# Side-chain substitutions in a minibinder against an HK97-gp10 family protein

A binder for this site must pair with an exposed β-strand while accommodating neighbouring helices that mix hydrophobic and charged side chains. The target is a putative phage morphogenesis protein of the HK97-gp10 family, from Bacillus. All structures and binding outcomes here come from computation rather than measurement.

Target sequence: MGAFLRIEGDMDIEKKIKEIGDRYDSVEENVLLAGGNVAKKSMKNEVPVSDIDHKHIRDDIEVFDVEVIGGKRQVAIAPGKETNWRAKFIERGTSKQPPNPFMTRAMEKAKGDIREAMRQELLKGLGL

Starting 88-residue binder: RRRRRLRRLLRSLRRFRRRGRIFIMRMVIRGGRLVFIIWIDIPKDILVQFLTVLKNMSEDDIDEIFDEVFGFPDDGFDEFDDEDRDFR

Structure prediction before any mutation:
Amino acid sequence: MGAFLRIEGDMDIEKKIKEIGDRYDSVEENVLLAGGNVAKKSMKNEVPVSDIDHKHIRDDIEVFDVEVIGGKRQVAIAPGKETNWRAKFIERGTSKQPPNPFMTRAMEKAKGDIREAMRQELLKGLGL
Amino acid sequence: RRRRRLRRLLRSLRRFRRRGRIFIMRMVIRGGRLVFIIWIDIPKDILVQFLTVLKNMSEDDIDEIFDEVFGFPDDGFDEFDDEDRDFR
């Protein structure tokens, strides 16, 4: 029962391989976005929200567009331009306030959920 | 028989990705901004093995394969300080 016999016993396997190859970029992109959305939700849950009337970091956290860098796809999740400077000071602290590393905490808490969301999306994209 | 094919696939995954990870999660500082990065790169020949093997495996076997694919990095989350390079 070799690999050749398995291929001949499943006439659809060559069609499935071509079909996956034709759309695989979209599959990887959807996998990354699924993980990114979980990361975004976790950050929103962990970030402190002040009583000050300004744009809050929680409302500025984004899942940025998927990019290809060095032949690998990546997604970035971060506060946007308006609030990222404040998020950095909160995360690392200043001379006047201790660190509150909410982004690090969010990612540590969400590791399993991120992995599971990405796993389920990959299974879906592969037709498994 | 099924366990033997699973072990061979896991060995193949490790051999193809000996030096790198198929999947990485990292916290970085890029141009003065805190950014969480997720990377993925699944080679097409690994996908072919998934299609030929996973259809006949149990849910537990599939979980073991995907634990190898989506395993957490050994270093965990790192902070890479690159504040002045992208915004100078």

The binder's second strand runs alongside target residues R73 to I77, and its second and third helices lie against adjacent target helices. Each design is made from, and compared with, the reference: the best design so far, initially the starting binder. Positions always refer to the binder; residues written like I77 belong to the target unless marked otherwise.

## The paired strand and its flanks

After I to T at position 38 and D to A at positions 63 and 67, the binder is predicted to bind more loosely. No reliable pose emerges. In the reference, the isoleucine packs against target L32, V75, I77 and M118, while the aspartates form salt bridges with R119 and, from position 67, R115. Losing either kind of contact could be responsible.

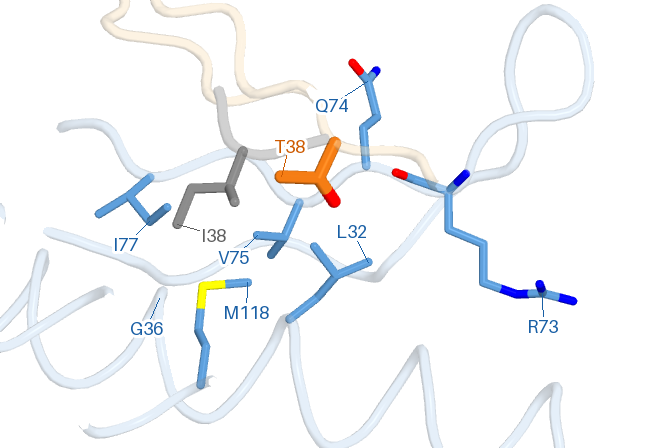
I to T at position 38, overlaid on the earlier pose near L32, V75 and M118, with the old side chain gray, the new orange and target residues blue. The close-ups each come from a single predicted structure, whose polar contacts are dashed; the text follows the consensus of the predictions, so the two can differ.

Combining F to P at position 36, L to A at position 47 and D to S at position 67 greatly weakens predicted binding. The complex cannot be placed with confidence. The reference phenylalanine packs among target A39, M43 and M107, and its backbone hydrogen-bonds to I77. Proline lacks an amide hydrogen and suits strand pairing poorly, although the other substitutions may contribute.

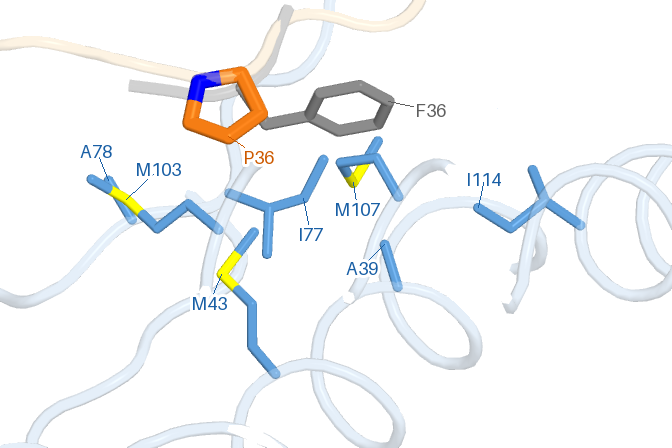
F to P at position 36, with target A39, M43, I77 and M107.

With L to A at position 34, K to R at position 55 and F to M at position 72, modelled binding falls below the reference. Alanine keeps the backbone hydrogen bond to target N84 but loses packing against K88 and E91. The arginine sits near the like-charged K16, and the methionine only grazes R115.

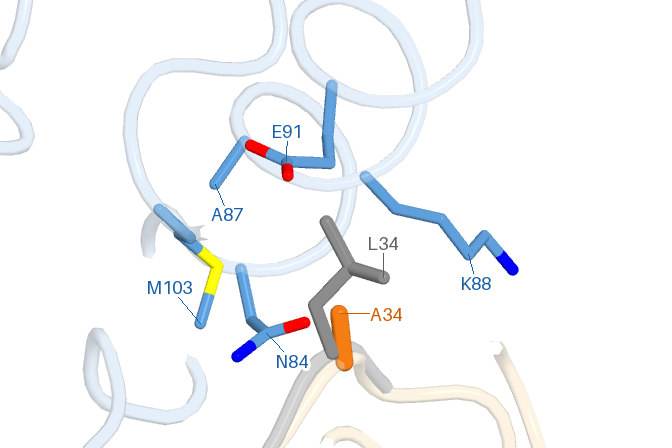
L to A at position 34, with target N84, K88, E91 and M103.

After I to Q at position 38 and L to F at position 47, the binder is expected to bind far more loosely. Its pose is uncertain. A polar amide is probably ill suited to the hydrophobic site around target L32 and V75, but the larger ring replacing a leucine beside Y24 and L126 may also matter.

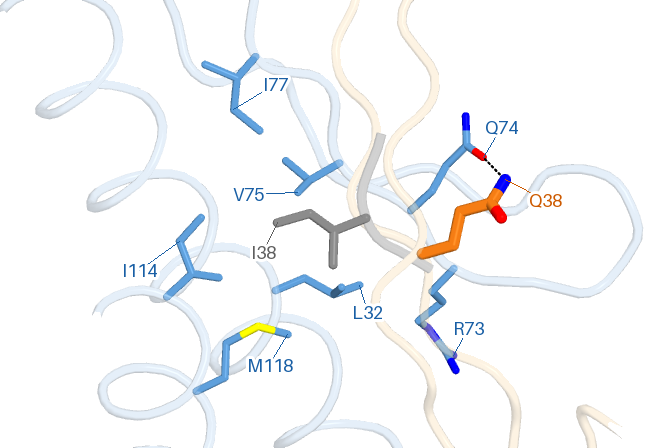
I to Q at position 38, with target L32, V75, I77 and M118.

## The loop after the third helix, and the strand

Substituting F to L at position 72 and E to Q at position 83 leaves predicted binding essentially unchanged. Leucine gives up the ring's packing against target K111 and R115, suggesting that this contact contributes little. Neither residue at position 83 makes a lasting contact.

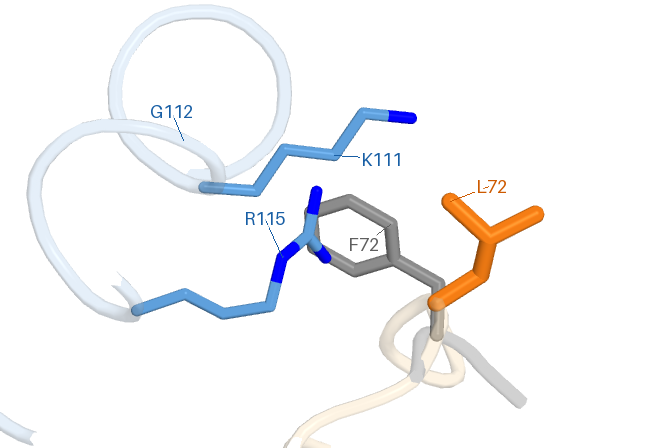
F to L at position 72, with target K111 and R115.

Per the model, W to F at position 39, F to N at position 72 and E to D at position 83 move binding neither up nor down. The smaller ring at 39 still meets target K72 and Q74, while the asparagine merely brushes R115. The pose shifts, losing the backbone hydrogen bond to R73 and gaining a salt bridge from binder K44 to target D25.

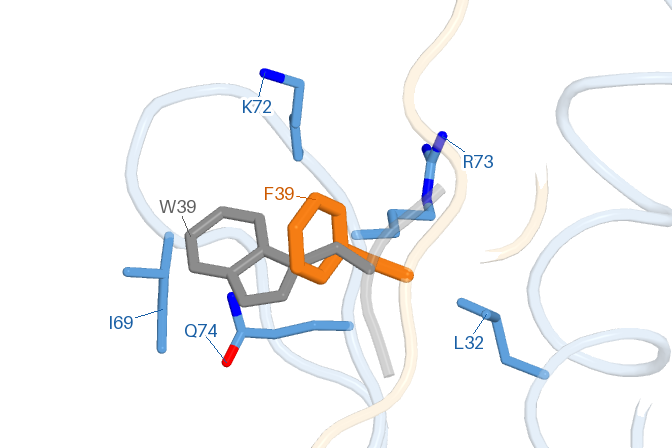
W to F at position 39, with target K72, R73 and Q74.

After I to R at position 38 and F to E at position 77, the binder is predicted to bind less tightly. It adopts a different pose, in which the arginine forms a salt bridge with target E28 and its backbone pairs with R73 instead of V75. This suggests that the original hydrophobic site cannot accommodate a charge. The glutamate also forfeits the phenylalanine's packing against M107 and E108.

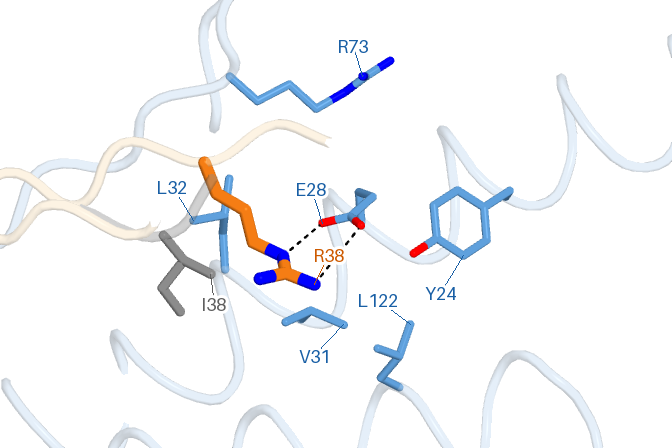
I to R at position 38, with the old binder overlaid on the new pose near target E28, L32 and R73.

Together, I to F at position 37 and I to E at position 40 sharply weaken computed binding. No dependable pose results. The reference isoleucine at 40 packs against target L32 and E28, so a glutamate there could both lose hydrophobic contact and meet charge repulsion. The effect of the ring at 37, facing Q74 and A76, cannot be separated.

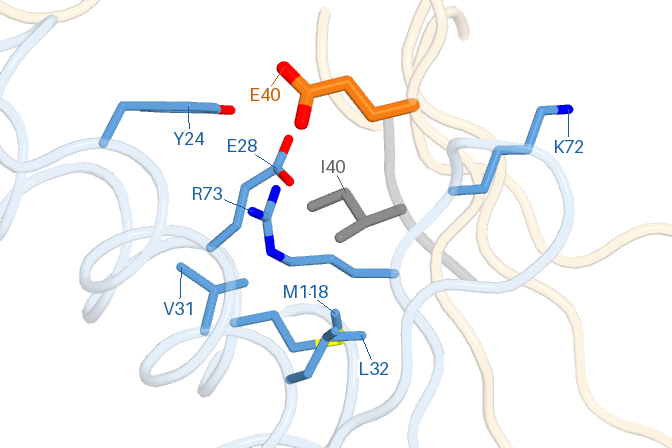
I to E at position 40, overlaid on the earlier pose near target E28, V31 and L32.

With F to M at positions 36 and 50, modelled binding rises, and this design becomes the reference. Methionine at 36 loses target I114 but retains A39, M43, I77 and M107, while binder M25 gains contact with M107. A flexible chain may fit this site more easily than a ring. Position 50 now only skims L126, and neither substitution is tested alone.

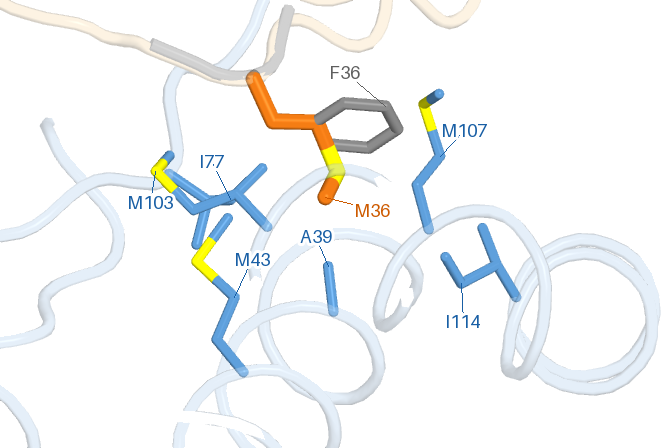
F to M at position 36, with target A39, M43, I77 and M107.

## The helical contacts and the strand ends

After R to Y at position 33, W to S at position 39 and F to M at position 66, the binder is predicted to bind more tightly. Tyrosine adds packing against target K81, perhaps helped by the removal of a positive charge near that lysine. Serine keeps Q74 but loses K72. Methionine preserves the contacts with R119, L122 and L123, and binder M50 settles against L126. All three substitutions enter the reference.

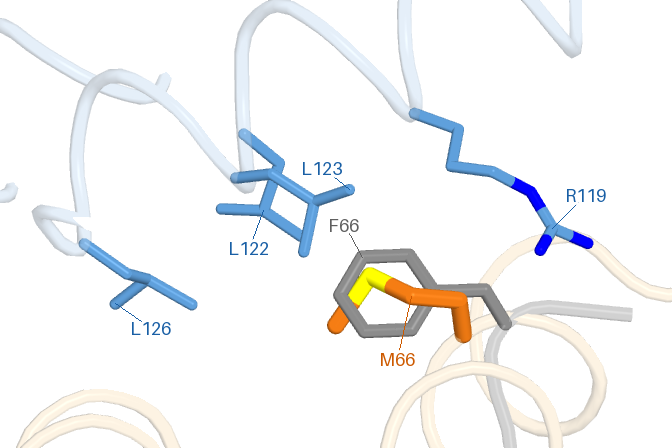
F to M at position 66, with target R119, L122 and L123.

Substituting I to E at position 29 and L to Q at position 54 weakens predicted binding. The glutamate trades packing against target R92 for salt bridges with K88 and R92, while the glutamine largely loses contact with L128. Exposed ion pairs compete with water and may not repay the lost hydrophobic packing.

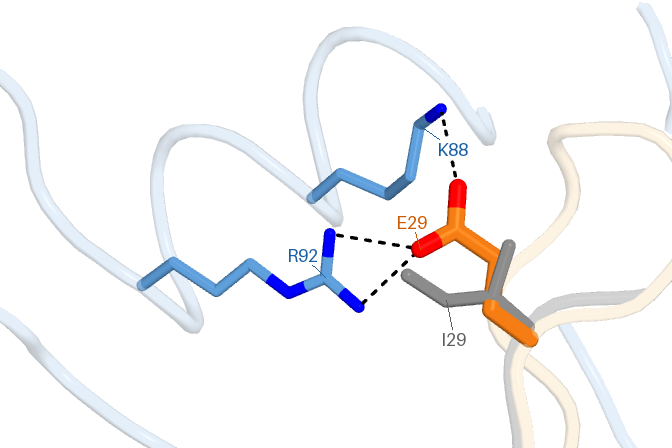
I to E at position 29, with target K88 and R92.

Per the model, I to L at position 40 and L to K at position 51 move binding upward, and both are carried forward. Leucine keeps the contacts with target E28, L32 and R73 and also reaches V31, possibly because it branches farther from the backbone. Binder L47 gains contact with E28. The lysine loses I20 but still lies against L126.

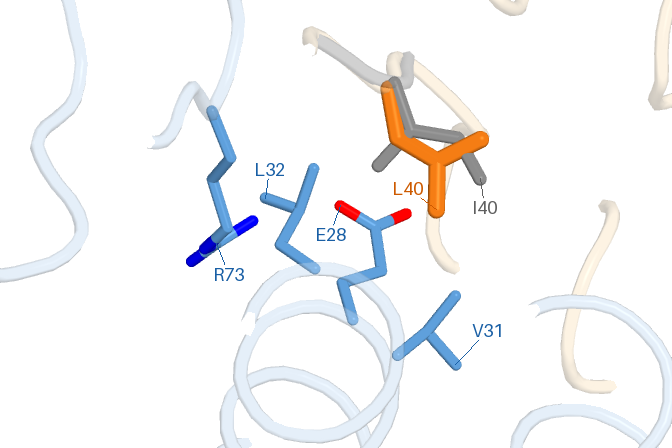
I to L at position 40, with target E28, V31, L32 and R73.

## The hairpin and the interface rim

After M to I at position 25, V to A at position 35 and E to G at position 79, the binder is expected to bind about as before. Isoleucine adds target K111 to the existing M107 and I114 contacts, whereas alanine loosens the packing against A76 and A78. These effects may offset each other. Position 79 has no persistent contact.

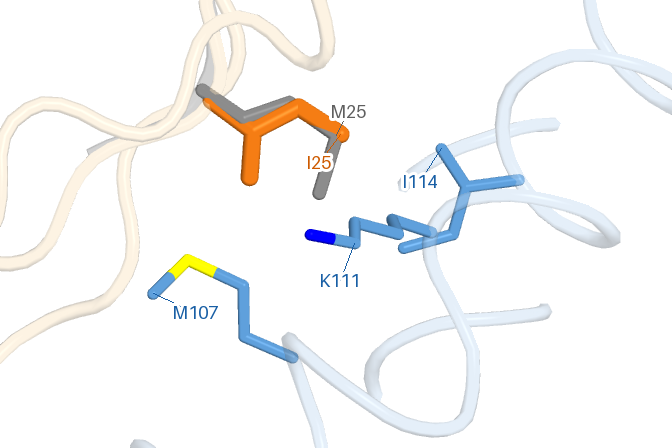
M to I at position 25, with target M107, K111 and I114.

Combining S to T at position 39, K to L at position 44 and D to N at position 84 leaves computed binding about level. Threonine touches target K72 instead of Q74. Leucine exchanges a salt bridge with D25 for packing against G21 and Y24, and asparagine loses the bridge to R92. Neither ion pair appears essential.

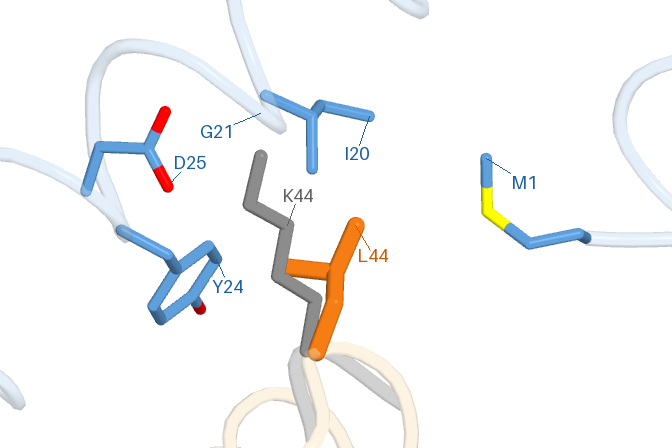
K to L at position 44, with target G21, Y24 and D25.

With M to L at position 27 and V to L at position 35, modelled binding scarcely moves. Leucine at 27 keeps target M103 and M107 and adds T104. Leucine at 35 loses A76 and only grazes A78, so its extra bulk brings no closer packing.

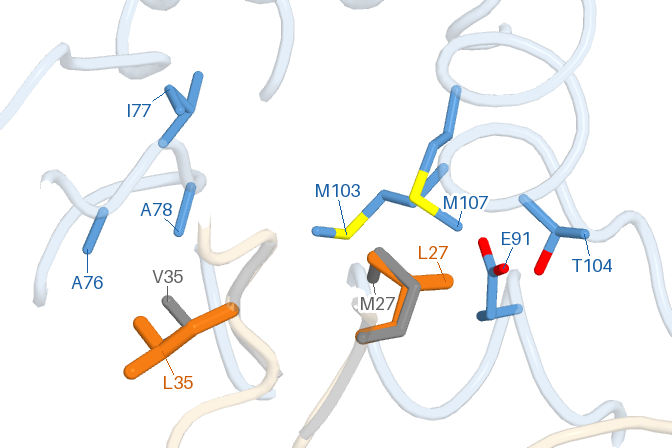
M to L at position 27 and V to L at position 35, with target A76, A78, M103 and M107.

After Y to F at position 33, K to L at position 44 and E to G at position 79, the binder is predicted to bind much as the reference does. Phenylalanine packs against target K81 and N84 as tyrosine did, suggesting that the hydroxyl is dispensable. Leucine again swaps D25 for G21 and Y24, and position 79 stays clear of the target.

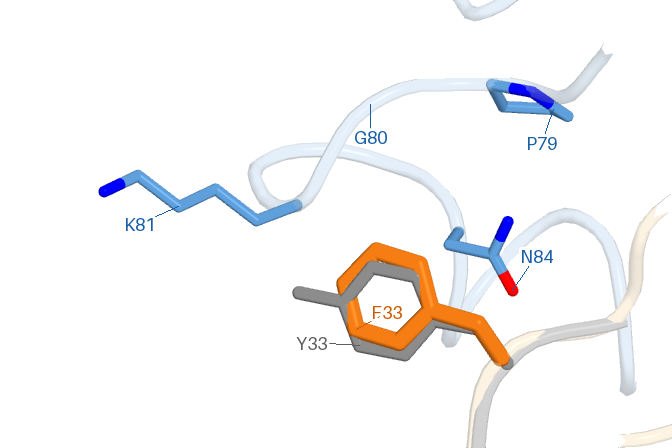
Y to F at position 33, with target K81 and N84.

## The strand pocket and the third helix

Substituting M to Y at position 36, D to Y at position 41 and M to F at position 66 weakens predicted binding. Tyrosine at 36 loses packing against target A39 and I77, and binder M25 and M27 lose M107, consistent with a ring that is too large or polar for this site. Positions 41 and 66 keep their partners, though their effects are not isolated.

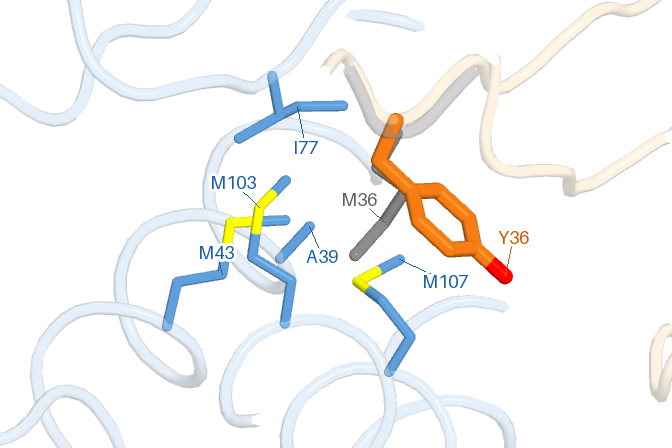
M to Y at position 36, with target A39, M43, I77 and M107.

Per the model, P to A at position 43, D to R at position 63 and M to I at position 66 move binding downward. Arginine replaces a salt bridge to target R119 with a like-charge encounter, and the shorter isoleucine no longer reaches L122. Either could explain the decline. Position 43 makes no stable contact before or after.

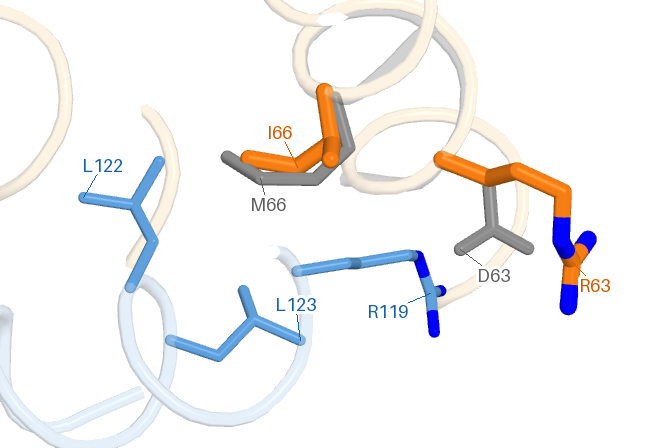
M to I at position 66 and D to R at position 63, with target R119, L122 and L123.

## The complete interface

The best design overall is the reference established by the substitutions at positions 40 and 51. Relative to the start, it carries binder residues Y33, M36, S39, L40, M50, K51 and M66. It is predicted to bind far better than the starting binder, with a confidently modelled interface.

Final sequence: RRRRRLRRLLRSLRRFRRRGRIFIMRMVIRGGYLVMIISLDIPKDILVQMKTVLKNMSEDDIDEIMDEVFGFPDDGFDEFDDEDRDFR

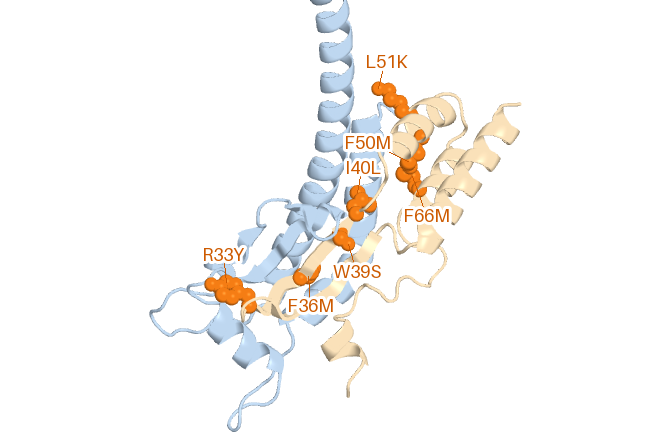
The final complex, with the target pale blue, the binder pale orange and side chains that differ from the start as orange spheres.

The predictions favor a binder strand whose positions 36, 38 and 40 hydrogen-bond to the backbone of target I77, V75 and R73 and present hydrophobic side chains: methionine, isoleucine and leucine, respectively. Leucine at 34, hydrophobic residues at 25, 27, 47 and 54, and an aromatic ring at 33 accompany this core. On the third helix, the favored combination is methionine at 66, against L122 and L123, and aspartate at 63, opposite R119. Positions 35, 39, 44 and 72 appear more tolerant.

Because the substitutions are tested in groups, these preferences remain inferences. The predictions argue against proline or tyrosine at 36, polar or charged residues at 38, a negative charge at 40 and a positive charge at 63, and against giving up hydrophobic packing for exposed salt bridges.